# Nanobody mutations against a DUF1311 domain-containing protein

The target is a DUF1311 domain-containing protein from Synechococcus sp. HK01-R.

Target sequence: MRQLLIVGALALVPQPAAAQPARIQCPGATTPQMRYCAAKSWEQSDAQLRQKVGKRLMEQWHEATKALCSYAYAPYKDGTIYPQMVVGCDDRLNRALLKEFRRRASP

Starting nanobody, numbered sequentially along the chain: QVQLQESGGGLVQAGGSLRLSCAASGSIVSGNDFTWYRQAPGKQREWVATMFRRGYLVYASSVEGRFTLSRDNAKNTVYLQMNSLKPEDTAVYYCNLDKAGLDYWGQGTQVTVSS

In silico complex, binder last:
């Protein structure tokens, strides 16, 4: 009869994980989550490129990719998802260039 | 607690300028993404411009070339400089902070552009 009271004590801890703020699973489901996830991915690829590319070339690359991505996604330019589309496009172009560096002169 | 306070709205004639401010407390502006939205009477809220925390700036087509985002980290404040204002810019302007995928909103500031 008193061992059934242990079950009641376990009921006092019913919300340890469910009460915590949501952890972001990228690419996200809501506009703020998608915006955060796209920017975070871009920050990672931008940082990796800057380790391989001199400052001047990196500035030229970023200026060009932002302009081209803005052009490519122009049909969406007044929508709430446009910021993450543009930064996501820039991120994908950075990763394509990083792939070229990893090819390492294909000997 | 993250709190955002917009200011700098008002009444201005078409062709005029205003600078909106979004002062943040409880979070650092340089570590988060900021978005300006606006809502005109009887319309859906629309996206205006976004400043990603690394300084990546994106503008809606209706405001590009006329509006400029900036920030002052010492004052923990983001700005929207609005030039060449048009009657269709009349709206309540809202500042949004995106902290790791969580939205925080200001209460808005009214901008009214008379023809």
């Amino acid at each position: 009869m008193r061992q059934l009271l242990i079950v009641g004590a376990l009921a006092l801890v019913p919300q340890p994980a469910a009460a915590q703020p949501a952890r972001i699973q990228c690419p996200g489901a809501t506009t703020p989550q998608m915006r955060y996830c796209a920017a975070k991915s871009w920050e990672q690829s931008d940082a990796q490129l800057r380790q391989k590319v001199g400052k001047r070339l990196m500035e030229q690359w970023h200026e060009a990719t932002k302009a081209l991505c803005s052009y490519a996604y122009a049909p969406y330019k007044d929508g709430t998802i446009y910021p993450q589309m543009v930064v996501g496009c820039d991120d994908r172009l950075n990763r394509a260039l990083l792939k070229e560096f990893r090819r390492r002169a294909s000997p | 607690q993250v709190q955002l306070q917009e200011s700098g709205g008002g009444l201005v004639q078409a062709g005029g300028s205003l600078r909106l401010s979004c002062a943040a407390s409880g979070s650092i502006v340089s570590g988060n993404d900021f978005t300006w939205y606006r809502q005109a009477p009887g319309k859906q809220r629309e996206w205006v411009a976004t400043m990603f925390r690394r300084g990546y700036l994106v503008y809606a087509s209706s405001v590009e070339g006329r509006f400029t985002l900036s920030r002052d980290n010492a004052k923990n404040t983001v700005y929207l400089q609005m030039n060449s204002l048009k009657p269709e810019d009349t709206a309540v302007y809202y500042c949004n902070l995106d902290k790791a995928g969580l939205d925080y909103w200001g209460q808005g500031t009214q901008v009214t552009v008379s023809s």

All structures and binding outcomes here are computed predictions, not measurements.

## 1. Gly101Glu

What is the verdict on Gly101Glu in the binder: tighter, looser or unchanged predicted binding?

Prediction: Much looser, so the starting design remains the incumbent, the best design so far. Gly101 in CDR3 only grazes target Pro32, Gln33 and Tyr36, and with glutamate there the model finds no reliable binding arrangement. The loop may need glycine's small size or backbone freedom.

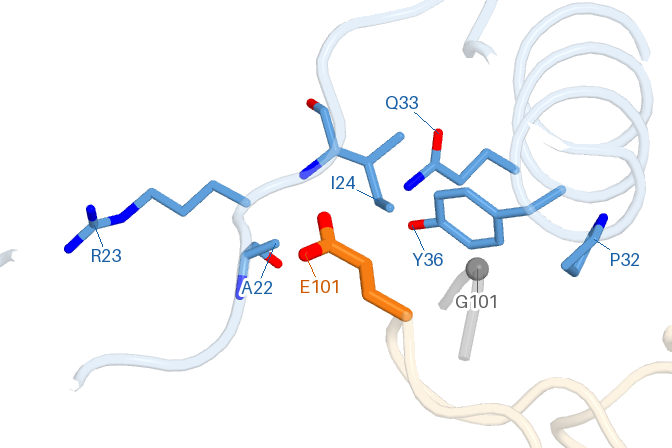
Gly101Glu overlaid on the earlier pose near target Pro32, Gln33 and Tyr36, with the old side chain gray, the new one orange and target residues blue. These views use one predicted model apiece and draw its polar contacts as dashes; a bond that most other predictions lack is treated as absent in the text.

## 2. Arg54Val and Tyr56Gly

Which is expected to bind more strongly, the incumbent or the variant with Arg54Val and Tyr56Gly?

Prediction: The incumbent, by far. In its CDR2, Arg54 rests against target Trp42 and Glu43 and forms a salt bridge with Asp46. Binder Tyr56 contacts target Trp42, His62, Lys66, Val86 and Val87 and hydrogen-bonds to Asp90. The variant cannot be placed with confidence, plausibly because so much contact surface is removed, though neither mutation can be blamed alone.

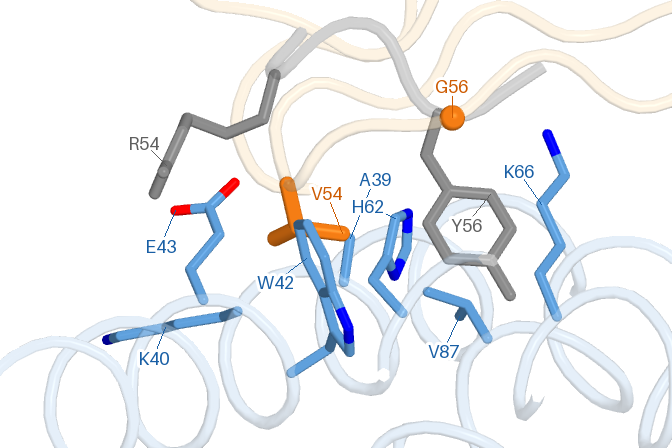
Arg54Val and Tyr56Gly overlaid on the earlier pose, with target Trp42, Glu43, Lys66 and Val87.

## 3. Tyr56Gly and Gly101Ile

How does predicted affinity change with Tyr56Gly and Gly101Ile?

Prediction: It falls sharply, and both mutations are discarded. The pair removes the CDR2 ring that covers target Val86 and Val87 and adds a branched CDR3 side chain near target Pro32 and Tyr36. No dependable pose emerges. Lost packing, new crowding or both could be responsible.

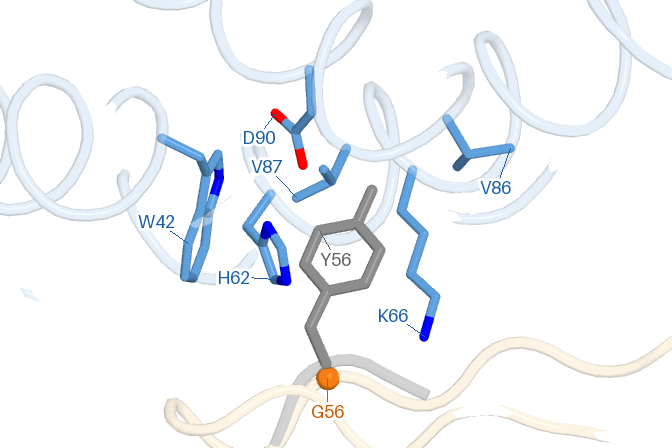
Tyr56Gly overlaid on the earlier pose, with target Trp42, Val86, Val87 and Asp90.

## 4. Phe52Val

In the model, does Phe52Val tighten or loosen the complex?

Prediction: It loosens the complex greatly, so phenylalanine stays. Phe52 in CDR2 lies against target Arg35, Ala39, Pro83 and Val87, bridging helical stretches far apart in sequence. With valine, the binder's placement becomes uncertain. Although also hydrophobic, valine is probably too short to span this patch.

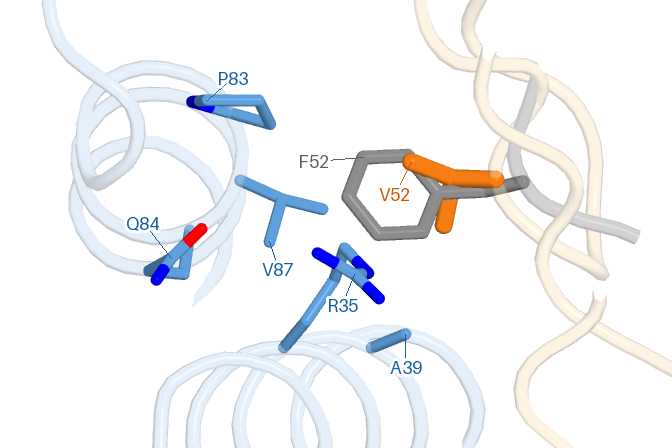
Phe52Val overlaid on the earlier pose, with target Arg35, Ala39, Pro83 and Val87.

## 5. Asp103Tyr

Does Asp103Tyr raise, lower or preserve predicted binding?

Prediction: It lowers it, and the incumbent stands. Asp103 in CDR3 touches target Pro32 and forms a salt bridge with target Arg35. The variant has no trustworthy pose to inspect, but a bulky, neutral tyrosine cannot supply that charge pairing, which may explain the loss.

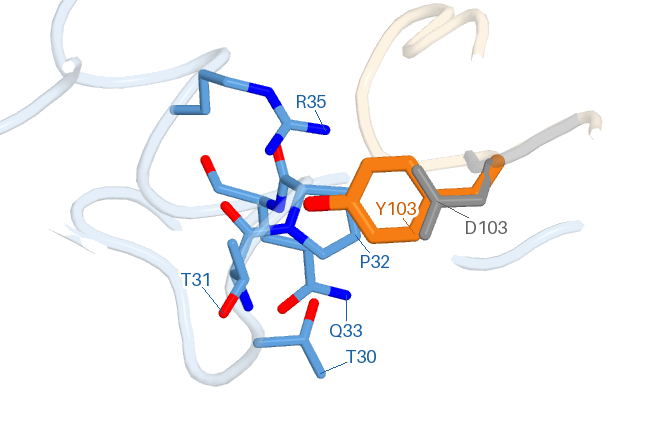
Asp103Tyr overlaid on the earlier pose, with target Pro32 and Arg35.

## 6. Arg54Trp

Is modelled binding tighter, looser or the same with Arg54Trp?

Prediction: Tighter, and this variant becomes the incumbent. Arg54 in CDR2 pairs with target Asp46 but also sits near the like charge of target Arg50. Tryptophan gives up the salt bridge, keeps contact with target Trp42 and Glu43, and reaches Ala39 and Val87. Nearby, binder Tyr56 loses its packing with target Trp42 and His62 and its hydrogen bond to Asp90. Broader nonpolar contact and relief from repulsion seem to outweigh these losses.

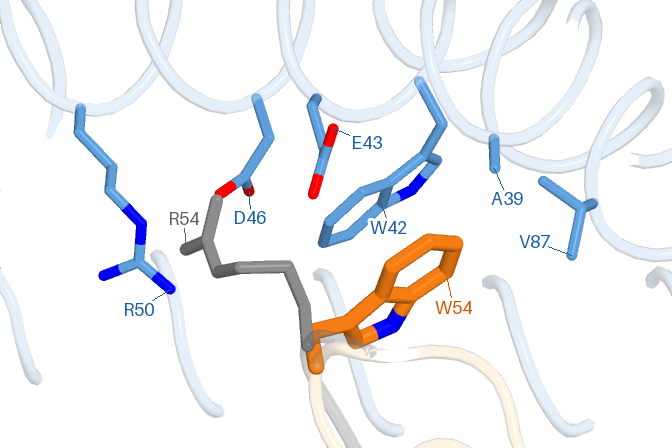
Arg54Trp with target Ala39, Trp42, Glu43, Asp46, Arg50 and Val87.

## 7. Asp98Glu

How does Asp98Glu rank against the incumbent in predicted binding?

Prediction: The incumbent binds more strongly and is retained. Either acid at this CDR3 position touches target Pro32 and pairs with target Arg35. With glutamate, however, that arginine loses its hydrogen bond from binder Asn96 and its salt bridge with binder Asp103. The longer side chain appears to keep its own contacts at its neighbors' expense.

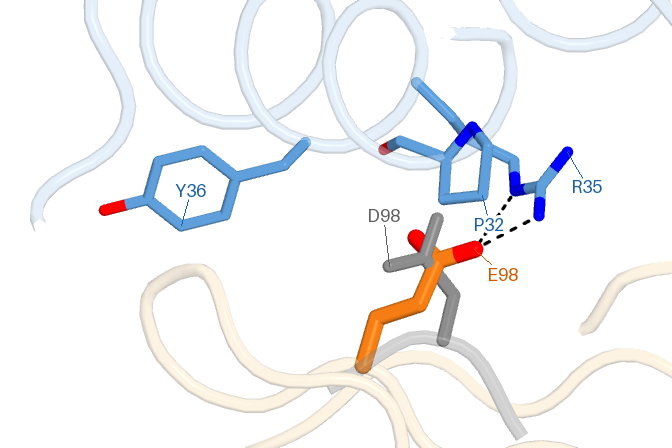
Asp98Glu with target Pro32, Arg35 and Tyr36.

## 8. Gly101Asp

What happens to predicted affinity with Gly101Asp?

Prediction: It falls, so glycine stays. Gly101 brushes target Ile24, Pro32, Gln33 and Tyr36, whereas aspartate only brushes Arg23 and Ile24. Binder Thr35 gains packing and a hydrogen bond with target Arg35, but binder Asp103 loses its salt bridge there, and binder Ser61 loses its backbone hydrogen bond to target Asp78. A side chain at this CDR3 position may shift how the whole nanobody sits.

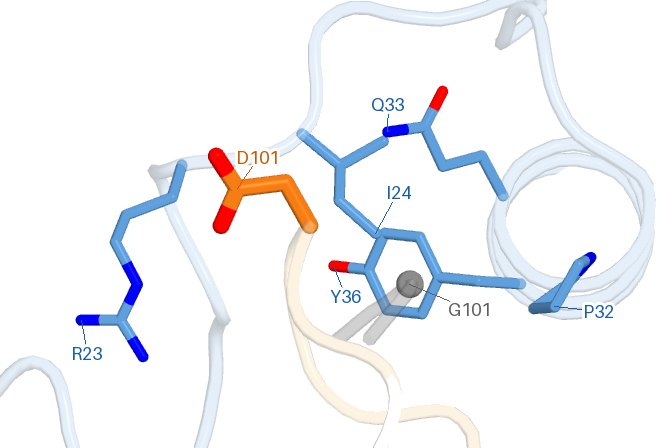
Gly101Asp with target Arg23, Ile24, Pro32 and Tyr36.

## 9. Trp54Ser

Does Trp54Ser tighten or loosen the modelled complex?

Prediction: It loosens it, and tryptophan is kept. Serine still touches target Trp42 but no longer reaches Ala39, Glu43 or Val87. Binder Tyr56 regains contact with target Trp42 and its hydrogen bond to Asp90, apparently too little to replace the large ring's packing.

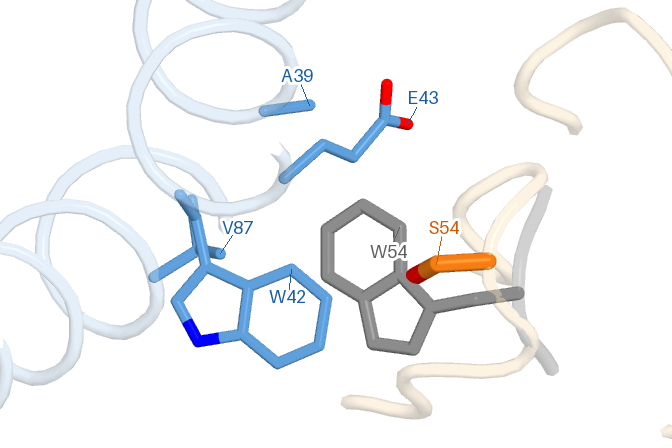
Trp54Ser with target Ala39, Trp42, Glu43 and Val87.

## 10. Asp33Ile

Is Asp33Ile expected to raise, lower or preserve binding?

Prediction: It raises it greatly, and Ile33 joins Trp54 in the incumbent. Asp33 in CDR1 makes only glancing contact with target Arg35 and Ala39, while isoleucine settles against Arg35. Arginine has a hydrocarbon stem as well as a charged tip, so a nonpolar side chain of suitable reach may serve better than an acid that forms no salt bridge.

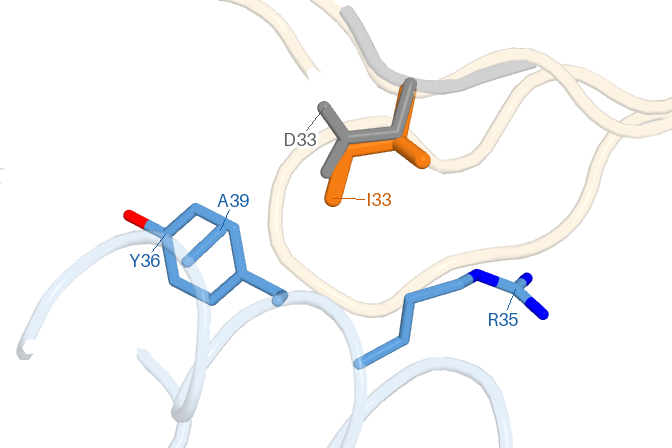
Asp33Ile with target Arg35, Tyr36 and Ala39.

## 11. Asp98Trp and Gly101Phe

What is the verdict on Asp98Trp with Gly101Phe: tighter, looser or unchanged predicted binding?

Prediction: Much looser, and neither is kept. The pair removes the salt bridge from binder Asp98 to target Arg35 and puts large rings into CDR3 near target Pro32. The model reaches no convincing pose. Crowding and lost charge pairing are both plausible, and their effects cannot be separated.

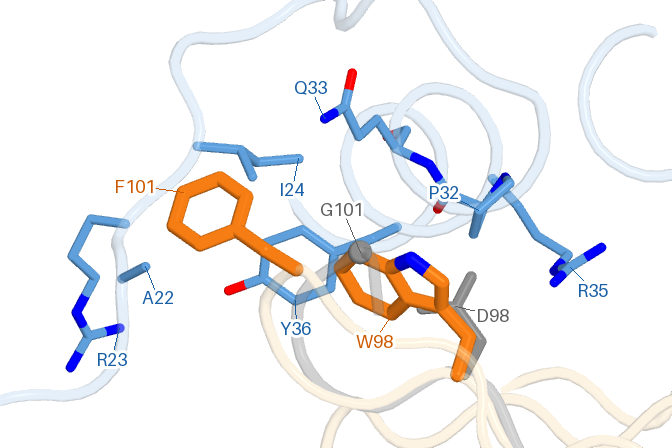
Asp98Trp and Gly101Phe overlaid on the earlier pose, with target Pro32, Gln33, Arg35 and Tyr36.

## 12. Thr50Pro and Ala100Leu

Which binds more strongly in the model, the incumbent or the variant with Thr50Pro and Ala100Leu?

Prediction: The incumbent, by a wide margin. Its Thr50 in CDR2 meets target Pro83, and its Ala100 in CDR3 meets target Tyr36. The variant has no reliable placement. Proline could distort the backbone, or leucine could be too bulky, but neither mutation is tested alone.

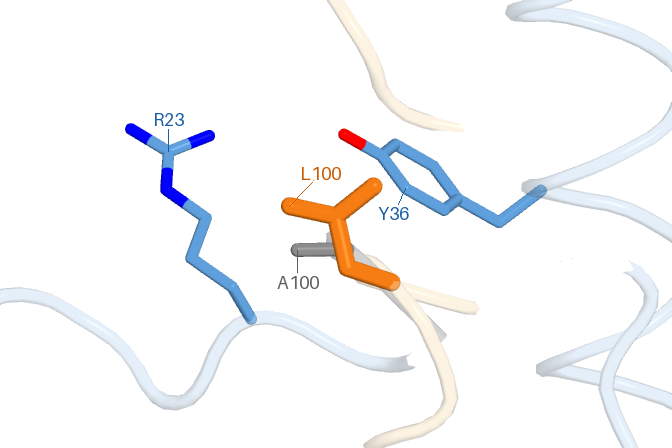
Ala100Leu overlaid on the earlier pose, with target Arg23 and Tyr36.

## 13. Ile33Val

How does predicted affinity respond to Ile33Val?

Prediction: It falls steeply, so isoleucine stays. Both CDR1 side chains lie against target Arg35, and the contacts do not explain so large a difference. Since valine is just a carbon smaller, the result suggests that exact fit matters here beyond simply being nonpolar.

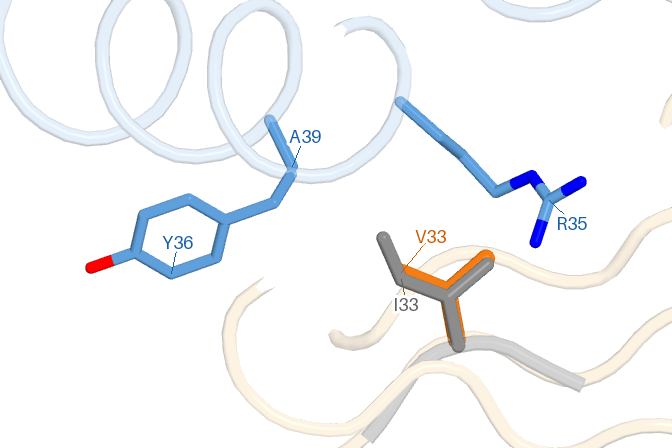
Ile33Val with target Arg35, Tyr36 and Ala39.

## 14. Asn32Asp

In the model, does Asn32Asp tighten or loosen the complex?

Prediction: Neither; binding is about the same, and the mutation is not adopted. Neither residue at this CDR1 position touches the target consistently. Elsewhere, binder Ile33 gains contact with target Ala39, while binder Trp54 loses target Ala39 and Val87. Binder Arg53 gains packing with target Glu43 but approaches the like charge of target Lys40. These shifts may roughly cancel.

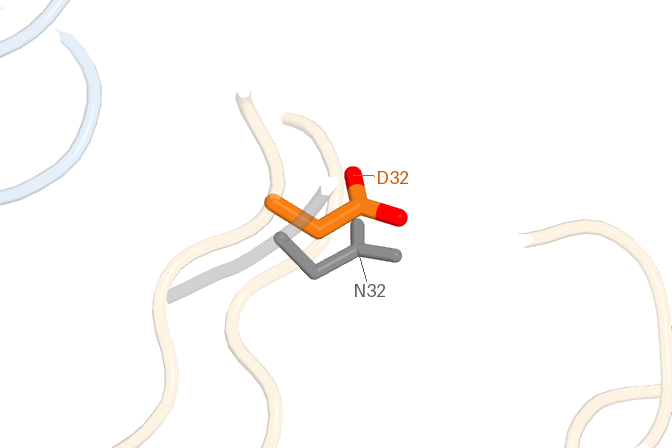
Asn32Asp, with no target residue close enough to be drawn.

## 15. Trp54Ser and Asn96Arg

Do Trp54Ser and Asn96Arg together raise, lower or preserve predicted binding?

Prediction: They lower it greatly, and both are dropped. The variant's pose is uncertain. Serine at binder position 54 has already proved unfavorable alone, probably through lost packing. Asn96Arg may add to the cost by replacing a CDR3 hydrogen-bond partner of target Arg35 with another positive charge.

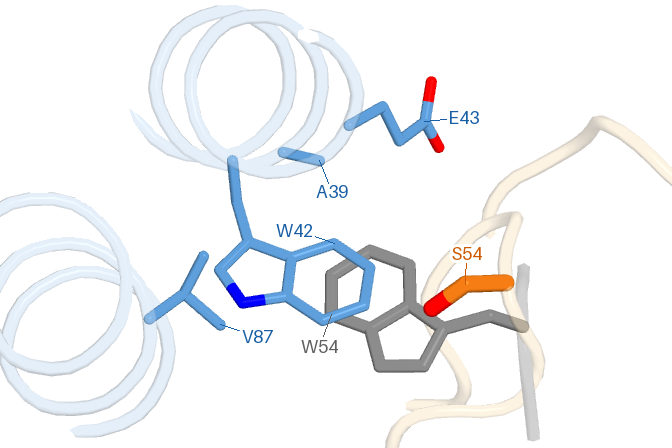
Trp54Ser with target Ala39, Trp42, Glu43 and Val87.

## 16. Phe52Ile and Leu102Phe

Is computed binding tighter, looser or the same with Phe52Ile and Leu102Phe?

Prediction: Much looser, leaving the incumbent in place. Binder Phe52 spans target Arg35, Ala39, Pro83 and Val87, whereas Leu102 in CDR3 only skims target Pro32. The variant yields no dependable complex. Loss of the ring at position 52 would fit the Phe52Val result, though Leu102Phe may contribute.

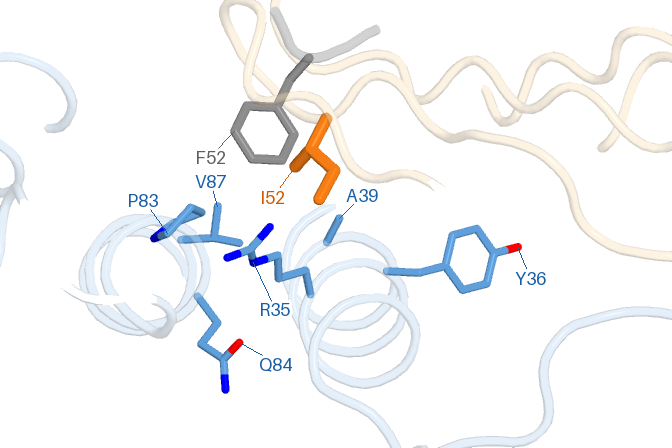
Phe52Ile overlaid on the earlier pose, with target Arg35, Ala39, Pro83 and Val87.

## 17. Leu102Ile

Which is predicted to bind more strongly, the Leu102Ile variant or the incumbent?

Prediction: Neither; they look about equivalent, and leucine stays. Both side chains make only faint contact with target Pro32. Exchanging nonpolar residues of equal size at this edge of the interface seems to matter little.

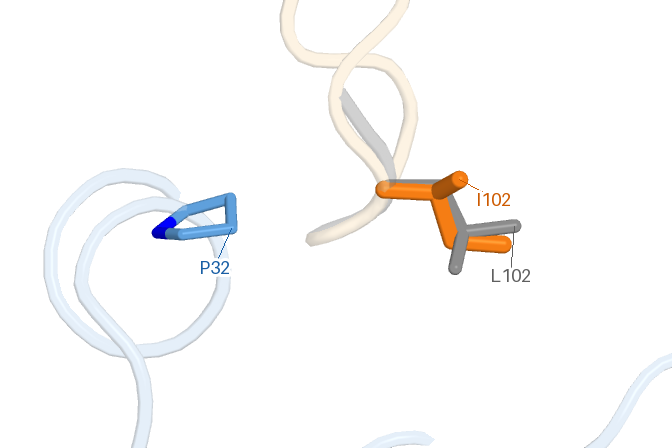
Leu102Ile with target Pro32.

## 18. Phe34Met and Leu57Val

What change in predicted affinity follows Phe34Met and Leu57Val?

Prediction: It rises, and both mutations enter the incumbent. Neither position 34 in CDR1 nor position 57 in CDR2 holds a steady target contact just before or after the change. Neighboring binder Val58, however, gains packing against target Pro83. The benefit may be indirect, through how the loops are supported, and cannot be assigned to either mutation alone.

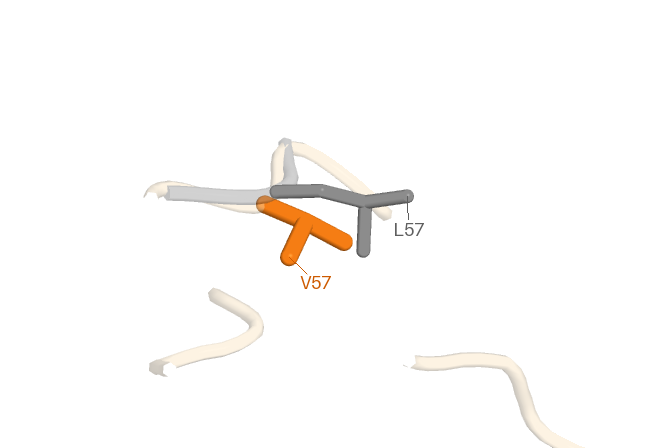
Leu57Val, with no target residue close enough to be drawn.

## 19. Trp54Leu and Ala100Asn

Do Trp54Leu and Ala100Asn tighten or loosen the modelled complex?

Prediction: They loosen it, and neither is kept. Leucine retains target Trp42 and Glu43 but misses Ala39 and Val87, while asparagine adds a hydrogen bond to target Tyr36. Binder Tyr56 recovers target Trp42, His62 and the Asp90 hydrogen bond but loses Val86, and binder Val58 loses target Tyr82. Reduced nonpolar packing would fit the Trp54Ser result, although the effect of Ala100Asn alone is unknown.

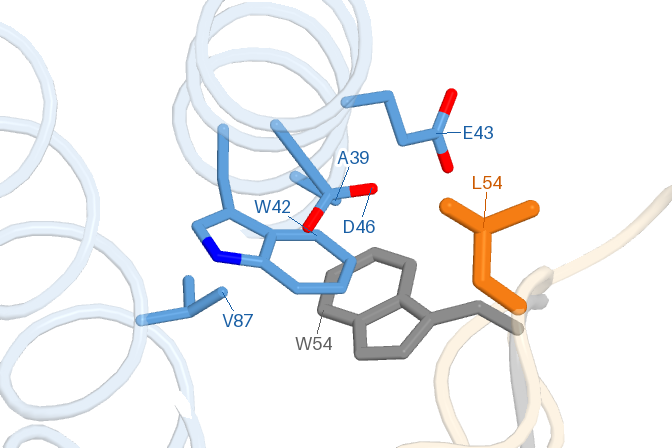
Trp54Leu with target Ala39, Trp42, Glu43 and Val87.

## What does this target want from a binder?

The best design overall is variant 18, which carries Asp33Ile, Phe34Met, Arg54Trp and Leu57Val. It is predicted to bind far better than the starting nanobody, with a confidently modelled interface.

Final sequence: QVQLQESGGGLVQAGGSLRLSCAASGSIVSGNIMTWYRQAPGKQREWVATMFRWGYVVYASSVEGRFTLSRDNAKNTVYLQMNSLKPEDTAVYYCNLDKAGLDYWGQGTQVTVSS

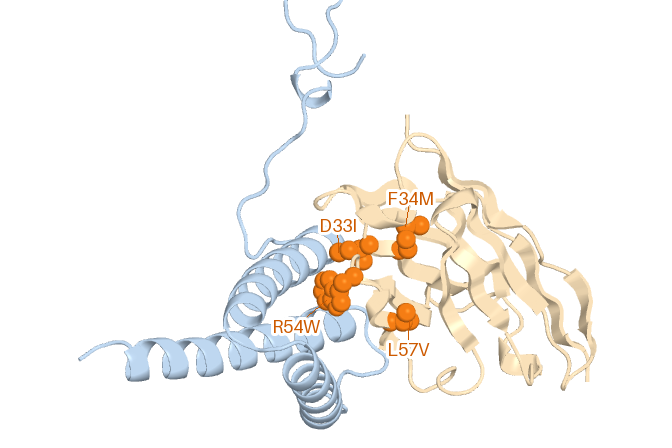
The whole final complex, with the target pale blue, the binder pale orange and side chains that differ from the start as orange spheres.

The predictions favor large aromatic side chains in CDR2, laid across the target's helices. Binder Phe52 covers target Arg35, Ala39, Pro83 and Val87, and binder Trp54 covers target Ala39, Trp42, Glu43 and Val87. Binder Tyr56 extends this surface to target Lys66 and Val86, though it is only ever mutated alongside another residue.

Around target Arg35, the predictions favor closely fitted packing and polar partners. In the final model, binder Ile33 lies against it while binder Thr35 and Tyr37 hydrogen-bond to it. Aspartate is preferred to the replacements tried at binder positions 98 and 103, although in the final model both rest on target Pro32 without their earlier salt bridges.

Other contacts are modelled but not individually tested. Binder Trp47, Thr50 and Val58 gather around target Pro83, and binder Ala100 meets target Tyr36. Binder Arg53, Ser61 and Glu64 make polar contacts with target Glu43, Asp78 and Lys77, respectively.

The predictions argue against shrinking binder Ile33, Phe52 or Trp54, lengthening Asp98, or replacing Gly101, where acids fare poorly alone and bulky residues fare poorly in combination. Conservative changes at binder positions 32 and 102 are tolerated without benefit, while Met34 and Val57 are favored as a pair even though neither steadily touches the target.